# Side-chain changes in a nanobody against a CAP domain-containing protein

The target was a CAP domain-containing protein from Deinococcus pimensis.

Target sequence: GGVTCPDGRGSAAARPLTSEPRLARAAQAQADFISSSGEVTHDGPDGSTPRDRAAVQGVKQGAVTEIVYLAQRPSVERAVTWWVHSDVHCAILADDRYDHAGVAVRRGPGGTAYVVVLGGPGE

Starting nanobody, numbered sequentially rather than by an antibody scheme: QVQLVESGGGLVQSGDSLRLSCTASGRISDSIFTGWYRQAPGKRRELVADIISDGRINYADSVKGRFTISRDNTKDTVYLQMNSLKPEDTAVYYCNADSRDVPRDYWGKGTQVTVSS

This is the structural model for those sequences.
Amino acid sequence: GGVTCPDGRGSAAARPLTSEPRLARAAQAQADFISSSGEVTHDGPDGSTPRDRAAVQGVKQGAVTEIVYLAQRPSVERAVTWWVHSDVHCAILADDRYDHAGVAVRRGPGGTAYVVVLGGPGE
Amino acid sequence: QVQLVESGGGLVQSGDSLRLSCTASGRISDSIFTGWYRQAPGKRRELVADIISDGRINYADSVKGRFTISRDNTKDTVYLQMNSLKPEDTAVYYCNADSRDVPRDYWGKGTQVTVSS
């Protein structure tokens, strides 16, 4: 199916994202940090970027980006809905440069962190 | 940081009406979710009603037809009109919202609604 974004952009049917375990491990690292600190950020505790974290897991080629959500009450539906209704994040989800992703959800003292790291074949 | 302040709670009789207000320190029109949750003693916090930025409105089955959520963007305020109140509506009512720019939610401190028989 497609994704409809709030800026009026509809999308043709998007290619399904393939699960990628290395990107999931990168997502888990950031979800651990966000859920423990309560800090909503793309910077890791060591200053790493999403690309840096993907590279540590072995993904050194292709486009890499990251979307995050922090909820005080767990809700996958809230995270997905928020991303779809945010112009920037919806554009990422509709962008055909990305064909695989890794997902992580972690509970901690700062809340429940939802992190998706998306990757592409190369741009 | 967004602050949410609820008001309008109190003690009422079964069958009465109350109107709750929640005022945001930021622009409420920038929120993707704006809504009301409640938590009765010994129970989990549950959704009462919300408004999504695409215009959808959701109500819990237990309040549908009795409660109405609305939003005034000029006052950065969301309202919950509660009609035909029942003792089982007794709870602390919490305002919840997010913003378009920061991927997290915010909660108010809550306002107590007590409905006596």
């Amino acid at each position: 199916g497609g994704v409809t974004c709030p800026d009026g952009r509809g999308s043709a049917a998007a290619r399904p994202l393939t699960s990628e375990p290395r990107l999931a491990r990168a997502a888990q690292a950031q979800a651990d940090f966000i859920s423990s600190s309560g800090e909503v950020t793309h910077d890791g505790p060591d200053g790493s970027t999403p690309r840096d974290r993907a590279a540590v897991q072995g993904v050194k080629q292709g486009a890499v980006t990251e979307i995050v959500y922090l909820a005080q009450r767990p809700s996958v539906e809230r995270a997905v809905t928020w991303w779809v209704h945010s112009d920037v994040h919806c554009a990422i989800l509709a962008d055909d440069r990305y064909d695989h992703a890794g997902v992580a959800v972690r509970r901690g003292p700062g809340g429940t962190a939802y992190v998706v790291v998306l990757g592409g074949p190369g741009e | 940081q967004v602050q949410l302040v609820e008001s309008g709670g109190g003690l009422v009789q079964s069958g009465d009406s109350l109107r709750l207000s929640c005022t945001a320190s930021g622009r409420i029109s920038d929120s993707i979710f704006t809504g009301w949750y409640r938590q009765a003693p010994g129970k989990r916090r549950e959704l009462v009603a919300d408004i999504i930025s695409d215009g959808r409105i959701n109500y819990a089955d237990s309040v549908k037809g009795r409660f109405t959520i609305s939003r005034d963007n000029t006052k950065d305020t969301v309202y919950l009109q509660m009609n035909s109140l029942k003792p089982e509506d007794t709870a602390v009512y919490y305002c919840n919202a997010d913003s378009r720019d920061v991927p997290r939610d915010y909660w108010g401190k809550g306002t107590q609604v007590t409905v006596s028989s």

All structures and binding outcomes here are computed predictions, not measurements.

## Design 1: asparagine 58 to lysine

The asparagine 58 to lysine variant was predicted to bind better than the starting nanobody. In CDR2, Asn58 had made no steady contact, whereas the longer lysine just reached target Glu77. Attraction between opposite charges may have helped, and this design became the parent.

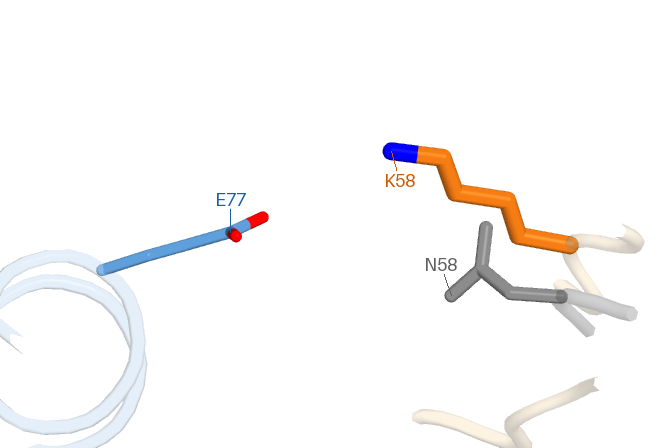
Asparagine 58 (gray) changed to lysine (orange), with target Glu77 (blue). In every panel, a dashed line is a polar contact in that particular model; the text counts only contacts that most of the models share.

## Design 2: serine 99 to threonine

Changing serine 99 to threonine was a predicted setback, so serine stayed. Either residue at this CDR3 position made a backbone hydrogen bond to target Trp82. The contacts did not explain the loss, although a branched side chain might have suited the loop's shape less well.

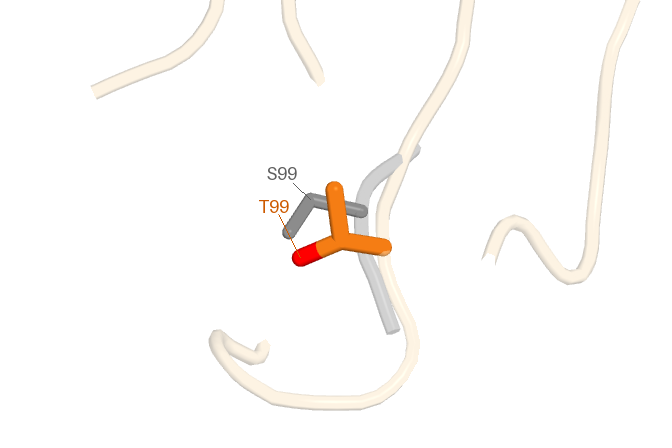
Serine 99 to threonine, with no target residue near enough to draw.

## Design 3: aspartate 98 to phenylalanine

For aspartate 98 to phenylalanine, the computed verdict was a large loss. Asp98 in CDR3 had rested against target Trp82, but the variant could not be placed reliably on the target. The ring may have been too bulky, or the carboxylate may have been missed.

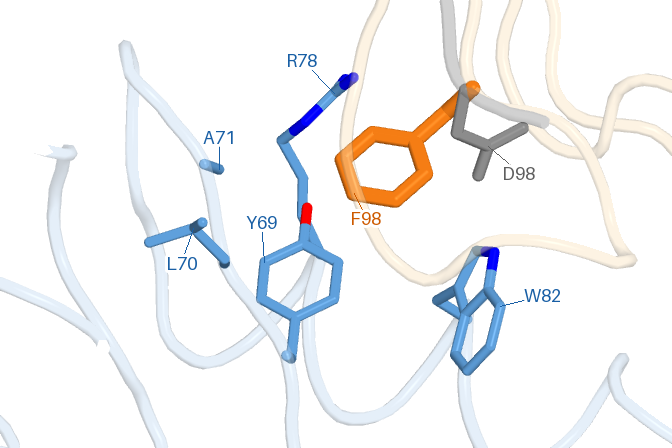
Aspartate 98 to phenylalanine, with target Tyr69, Arg78 and Trp82.

## Design 4: aspartate 105 to glutamine

Predicted binding strength for the aspartate 105 to glutamine variant was far below the parent's. Asp105 had tied CDR3 to a target strand through backbone hydrogen bonds with Tyr69 and Leu70, while its side chain bonded to the backbone of target Gln72. Glutamine left no dependable binding arrangement, suggesting that a longer, neutral group could not replace the short carboxylate.

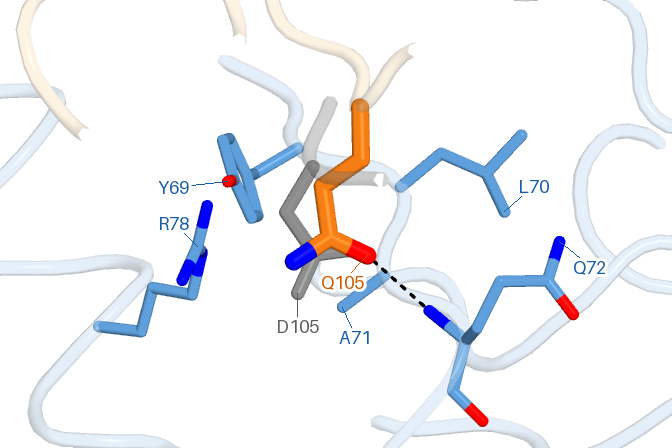
Aspartate 105 to glutamine, with target Tyr69 through Gln72 and Arg78.

## Design 5: arginine 56 to lysine

The modeled effect of arginine 56 to lysine on binding was favorable. Arg56 in CDR2 had grazed target His85, and lysine made no lasting contact, so the contacts offered no clear reason for the gain. Lys56 joined Lys58 in the parent.

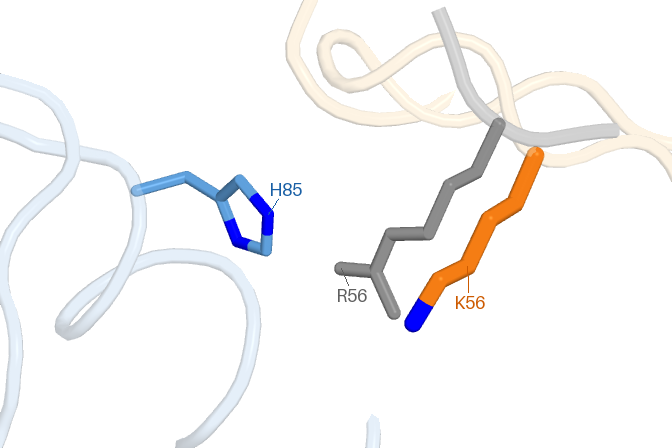
Arginine 56 to lysine, with target His85.

## Design 6: arginine 100 to lysine, aspartate 105 to asparagine

The variant combining arginine 100 to lysine with aspartate 105 to asparagine was predicted to bind far worse. The original CDR3 side chains had hydrogen-bonded to the target backbone at His85 and Gln72, respectively, and no convincing complex formed without them. Asparagine keeps aspartate's size but loses its charge, a plausible cause that this pairing could not isolate.

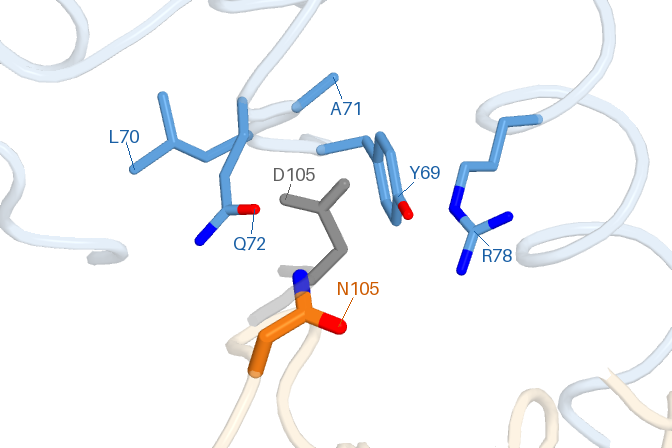
Aspartate 105 to asparagine, with target Leu70, Gln72 and Arg78.

## Design 7: aspartate 98 to alanine, aspartate 105 to leucine

Aspartate 98 to alanine with aspartate 105 to leucine was a severe predicted setback. In the parent, Asp98 had hydrogen-bonded to target Tyr69, and Asp105 to the backbone of target Gln72. Neither new side chain can form such bonds, which may explain why the nanobody's placement became uncertain.

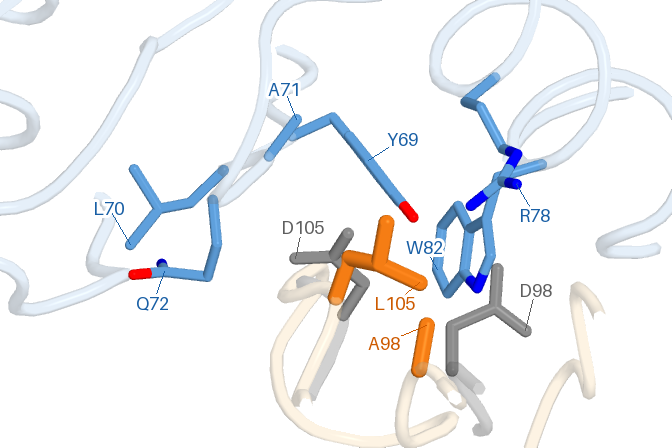
Aspartate 98 to alanine and aspartate 105 to leucine, overlaid on the parent's pose, with target Tyr69, Gln72 and Trp82.

## Design 8: isoleucine 32 to valine, valine 102 to methionine

For isoleucine 32 to valine with valine 102 to methionine, the computed verdict was a heavy loss. In CDR1, Val32 still lay against Trp82 and His85 of the target helix. In CDR3, Met102 kept a light touch on target Trp82 and added one on Val40, while binder Arg45 gained a backbone hydrogen bond to target Arg73. These contacts did not account for the loss.

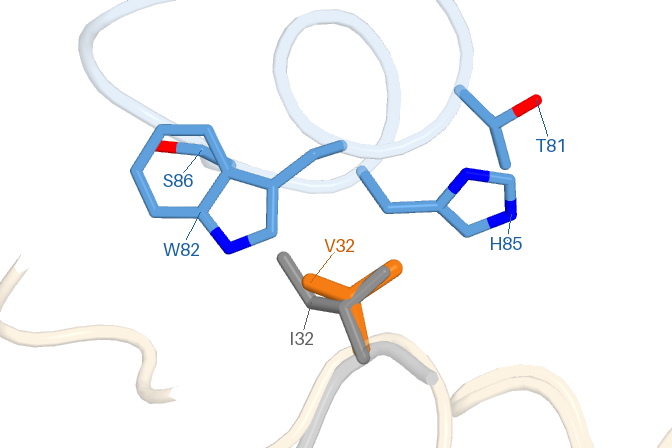
Isoleucine 32 to valine, with target Thr81, Trp82, His85 and Ser86.

## Design 9: isoleucine 32 to methionine, arginine 104 to methionine

With isoleucine 32 to methionine and arginine 104 to methionine, predicted binding strength was lower than the parent's. Both positions kept their target partners: Trp82 and His85 for Met32, and Val40 and Leu70 for Met104 in CDR3. Among other shifts, target Arg78 gained a salt bridge with binder Asp98 but lost its hydrogen bond with binder Tyr37, and binder Asp54 stopped packing against target His85. This mixed picture singled out neither change.

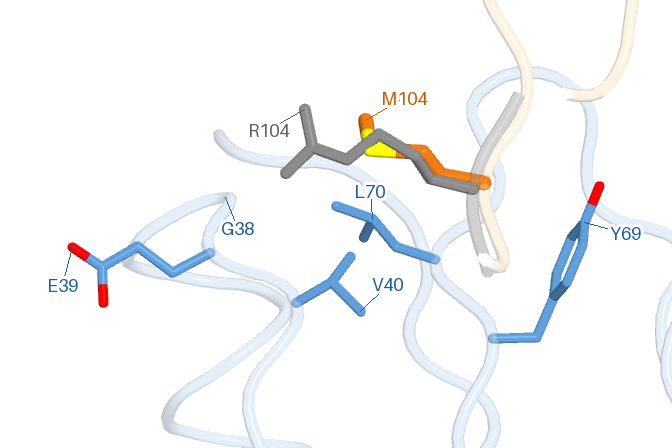
Arginine 104 to methionine, with target Glu39, Val40 and Leu70.

## Design 10: valine 102 to isoleucine

The predicted effect of valine 102 to isoleucine was neutral. Both residues only brushed target Trp82, so the extra carbon apparently found little surface to cover. The parent kept valine.

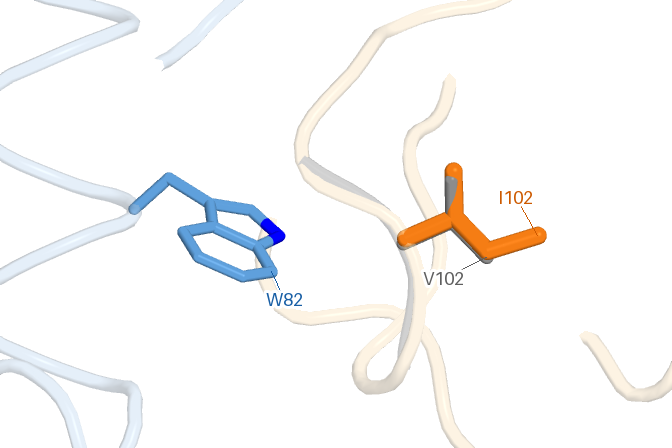
Valine 102 to isoleucine, with target Trp82.

## Design 11: phenylalanine 33 to aspartate, aspartate 105 to leucine

The variant carrying phenylalanine 33 to aspartate and aspartate 105 to leucine was expected to bind far worse, and it yielded no trustworthy complex. Phe33 in CDR1 had covered target Arg78 and Thr81, while Asp105 had bonded to target Leu70 and Gln72. Putting charge at a packing site and hydrocarbon at a polar site could each have done harm.

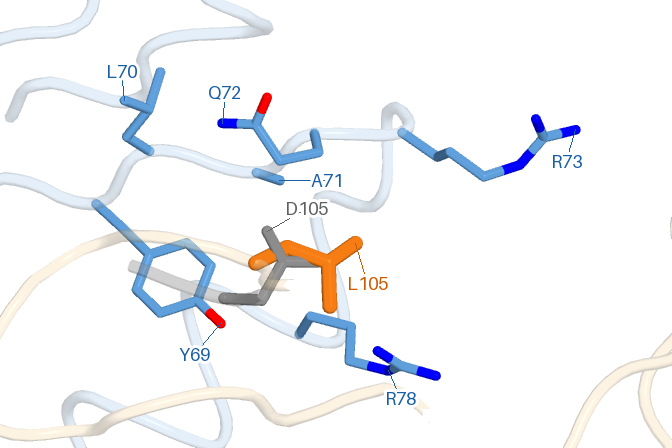
Aspartate 105 to leucine, overlaid on the parent's pose, with target Leu70, Gln72 and Arg78.

## Design 12: aspartate 98 to leucine, arginine 104 to aspartate

Aspartate 98 to leucine with arginine 104 to aspartate was a major predicted setback. Asp98 had engaged target Tyr69 and Trp82, and Arg104 had lain across target Val40 and Leu70, but the variant had no well-defined placement. Leucine removed a polar group, while aspartate was probably a poor match for two hydrophobic partners.

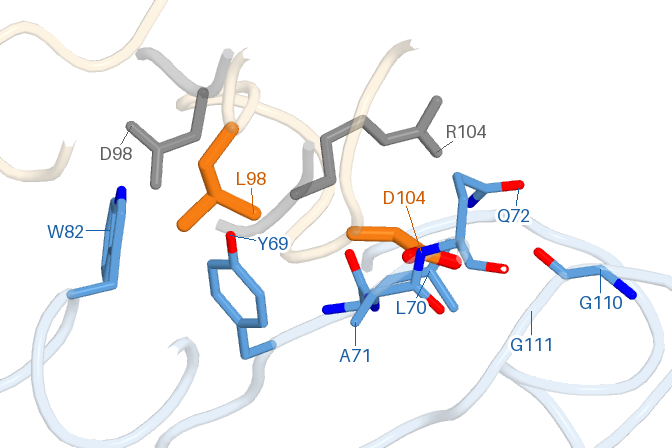
Aspartate 98 to leucine and arginine 104 to aspartate, overlaid on the parent's pose, with target Tyr69, Leu70 and Trp82.

## Design 13: serine 29 to phenylalanine, phenylalanine 33 to isoleucine

For serine 29 to phenylalanine with phenylalanine 33 to isoleucine, the computed verdict was a gain. Position 29 had no steady contact before or after. Ile33 kept the packing against target Arg78 and Thr81, reached Trp82, and added a backbone hydrogen bond to Arg78. That arginine lost its bond to binder Tyr37 but gained a salt bridge with binder Asp98 and packing with Asp105. Isoleucine may have fitted the helix better, though neither CDR1 change was tested alone. Both entered the parent.

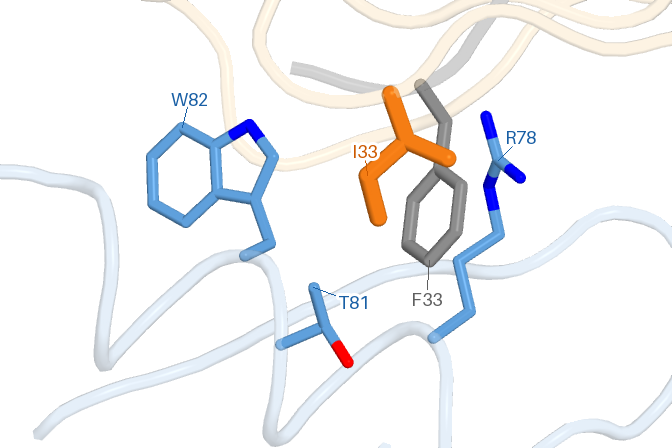
Phenylalanine 33 to isoleucine, with target Arg78, Thr81 and Trp82.

## Design 14: asparagine 96 to leucine, arginine 100 to lysine

With asparagine 96 to leucine and arginine 100 to lysine, predicted binding strength was higher than the parent's. Position 96 traded a hydrogen bond to target Arg78 for a glancing contact. Arg100 had by now only skimmed target Trp82 and His85, and lysine similarly skimmed Trp82 and Ser86.

Binder Tyr37 regained its bond to target Arg78, while Asp98 lost its polar links to target Tyr69 and Arg78, and Asp105 its packing against the latter. These exchanges did not readily explain the gain. Both CDR3 changes were carried forward.

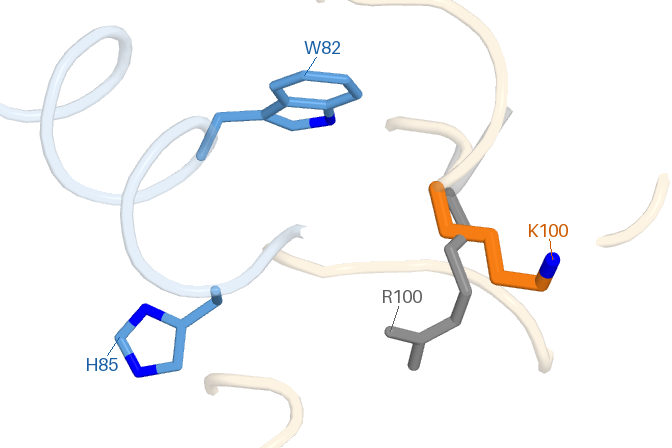
Arginine 100 to lysine, with target Trp82 and His85.

## Design 15: aspartate 98 to leucine, serine 99 to arginine

The modeled effect of aspartate 98 to leucine with serine 99 to arginine was detrimental. Arg99 preserved the backbone bond to target Trp82, and Leu98 extended its packing beyond Trp82 to target Tyr69 and Arg78. However, binder Pro103 lost contact with Tyr69, and binder Asp105 lost a salt bridge with Arg78. The new packing may have come at its neighbors' expense.

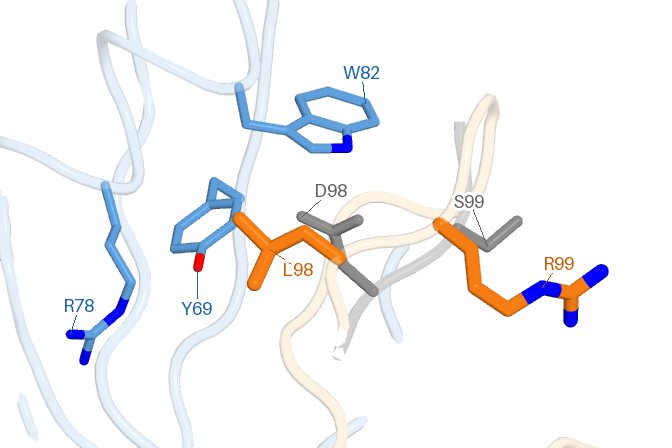
Aspartate 98 to leucine and serine 99 to arginine, with target Tyr69, Arg78 and Trp82.

## Design 16: proline 103 to asparagine

The proline 103 to asparagine variant was predicted to bind worse. Pro103 in CDR3 had nestled among target Val40, Val68, Tyr69 and Trp82. Asparagine kept the backbone pairing with target Leu70 and added hydrogen bonds to target His89 and the Val68 backbone, but lost Tyr69. The added bonds apparently could not replace proline's rigidity and nonpolar fit.

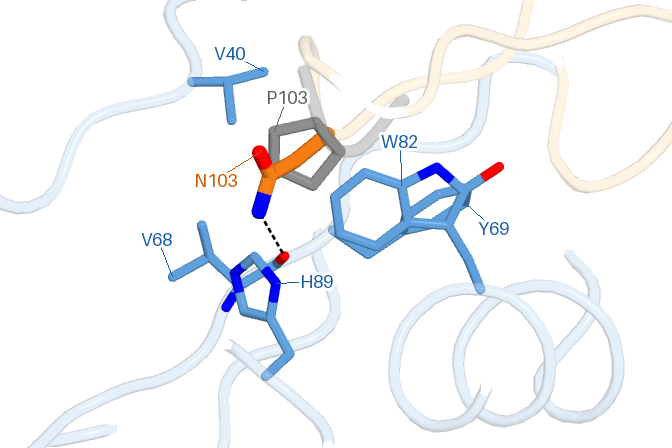
Proline 103 to asparagine, with target Val40, Val68, Tyr69, Trp82 and His89.

## Design 17: isoleucine 33 to aspartate, proline 103 to leucine

Isoleucine 33 to aspartate with proline 103 to leucine was a large predicted setback. Ile33 had rested on target Arg78 and Thr81, and Pro103 in the hydrophobic patch around target Tyr69. No reliable complex emerged, perhaps because aspartate offered too little nonpolar surface, because leucine disturbed the loop, or both.

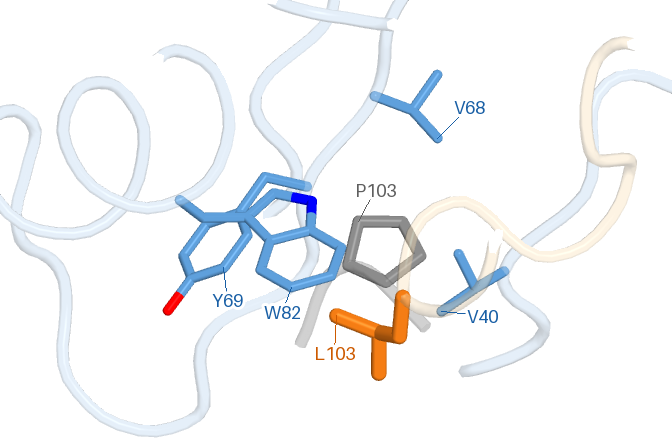
Proline 103 to leucine, with target Val40, Val68, Tyr69 and Trp82.

## The final design and what the target favored

Design 14 was the best overall and was predicted to bind far better than the start. It carried six new residues: Phe29, Ile33, Lys56, Lys58, Leu96 and Lys100.

Final sequence: QVQLVESGGGLVQSGDSLRLSCTASGRIFDSIITGWYRQAPGKRRELVADIISDGKIKYADSVKGRFTISRDNTKDTVYLQMNSLKPEDTAVYYCLADSKDVPRDYWGKGTQVTVSS

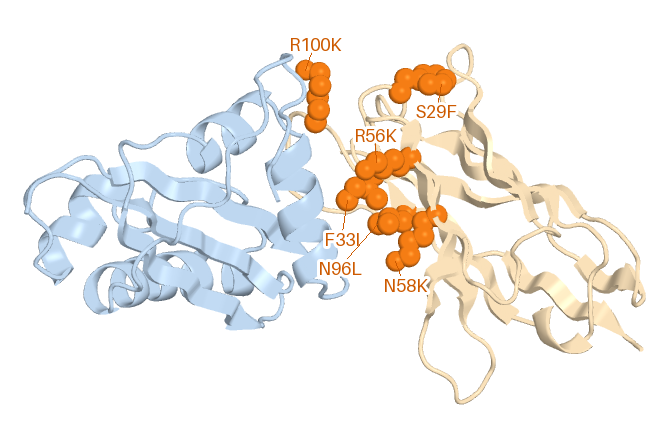
The final complex, with the target pale blue, the nanobody pale orange and the changed side chains as orange spheres.

The predictions favored a CDR3 whose backbone paired with the target strand at Leu70. This segment used a rigid, nonpolar Pro103, a long Arg104 across target Val40 and Leu70, and a short, acidic Asp105 that bonded to target Gln72 and formed a salt bridge with Arg78. Every design that replaced Asp105 fared far worse.

Along the target helix from Arg78 to His85, the models favored branched, hydrophobic isoleucines at binder positions 32 and 33, with small, polar Asp98 and Ser99 beside target Trp82. Binder Tyr37 and Asp54 supplied hydrogen bonds, Ile52 and Trp107 added packing, and lysines suited peripheral positions 56 and 58.

The predictions argued against replacing Asp98, enlarging Ser99 or giving up Pro103. On the weaker evidence of paired changes, they also disfavored altering Ile32 or placing aspartate at 33 or 104. Added contacts alone were no assurance of better predicted binding.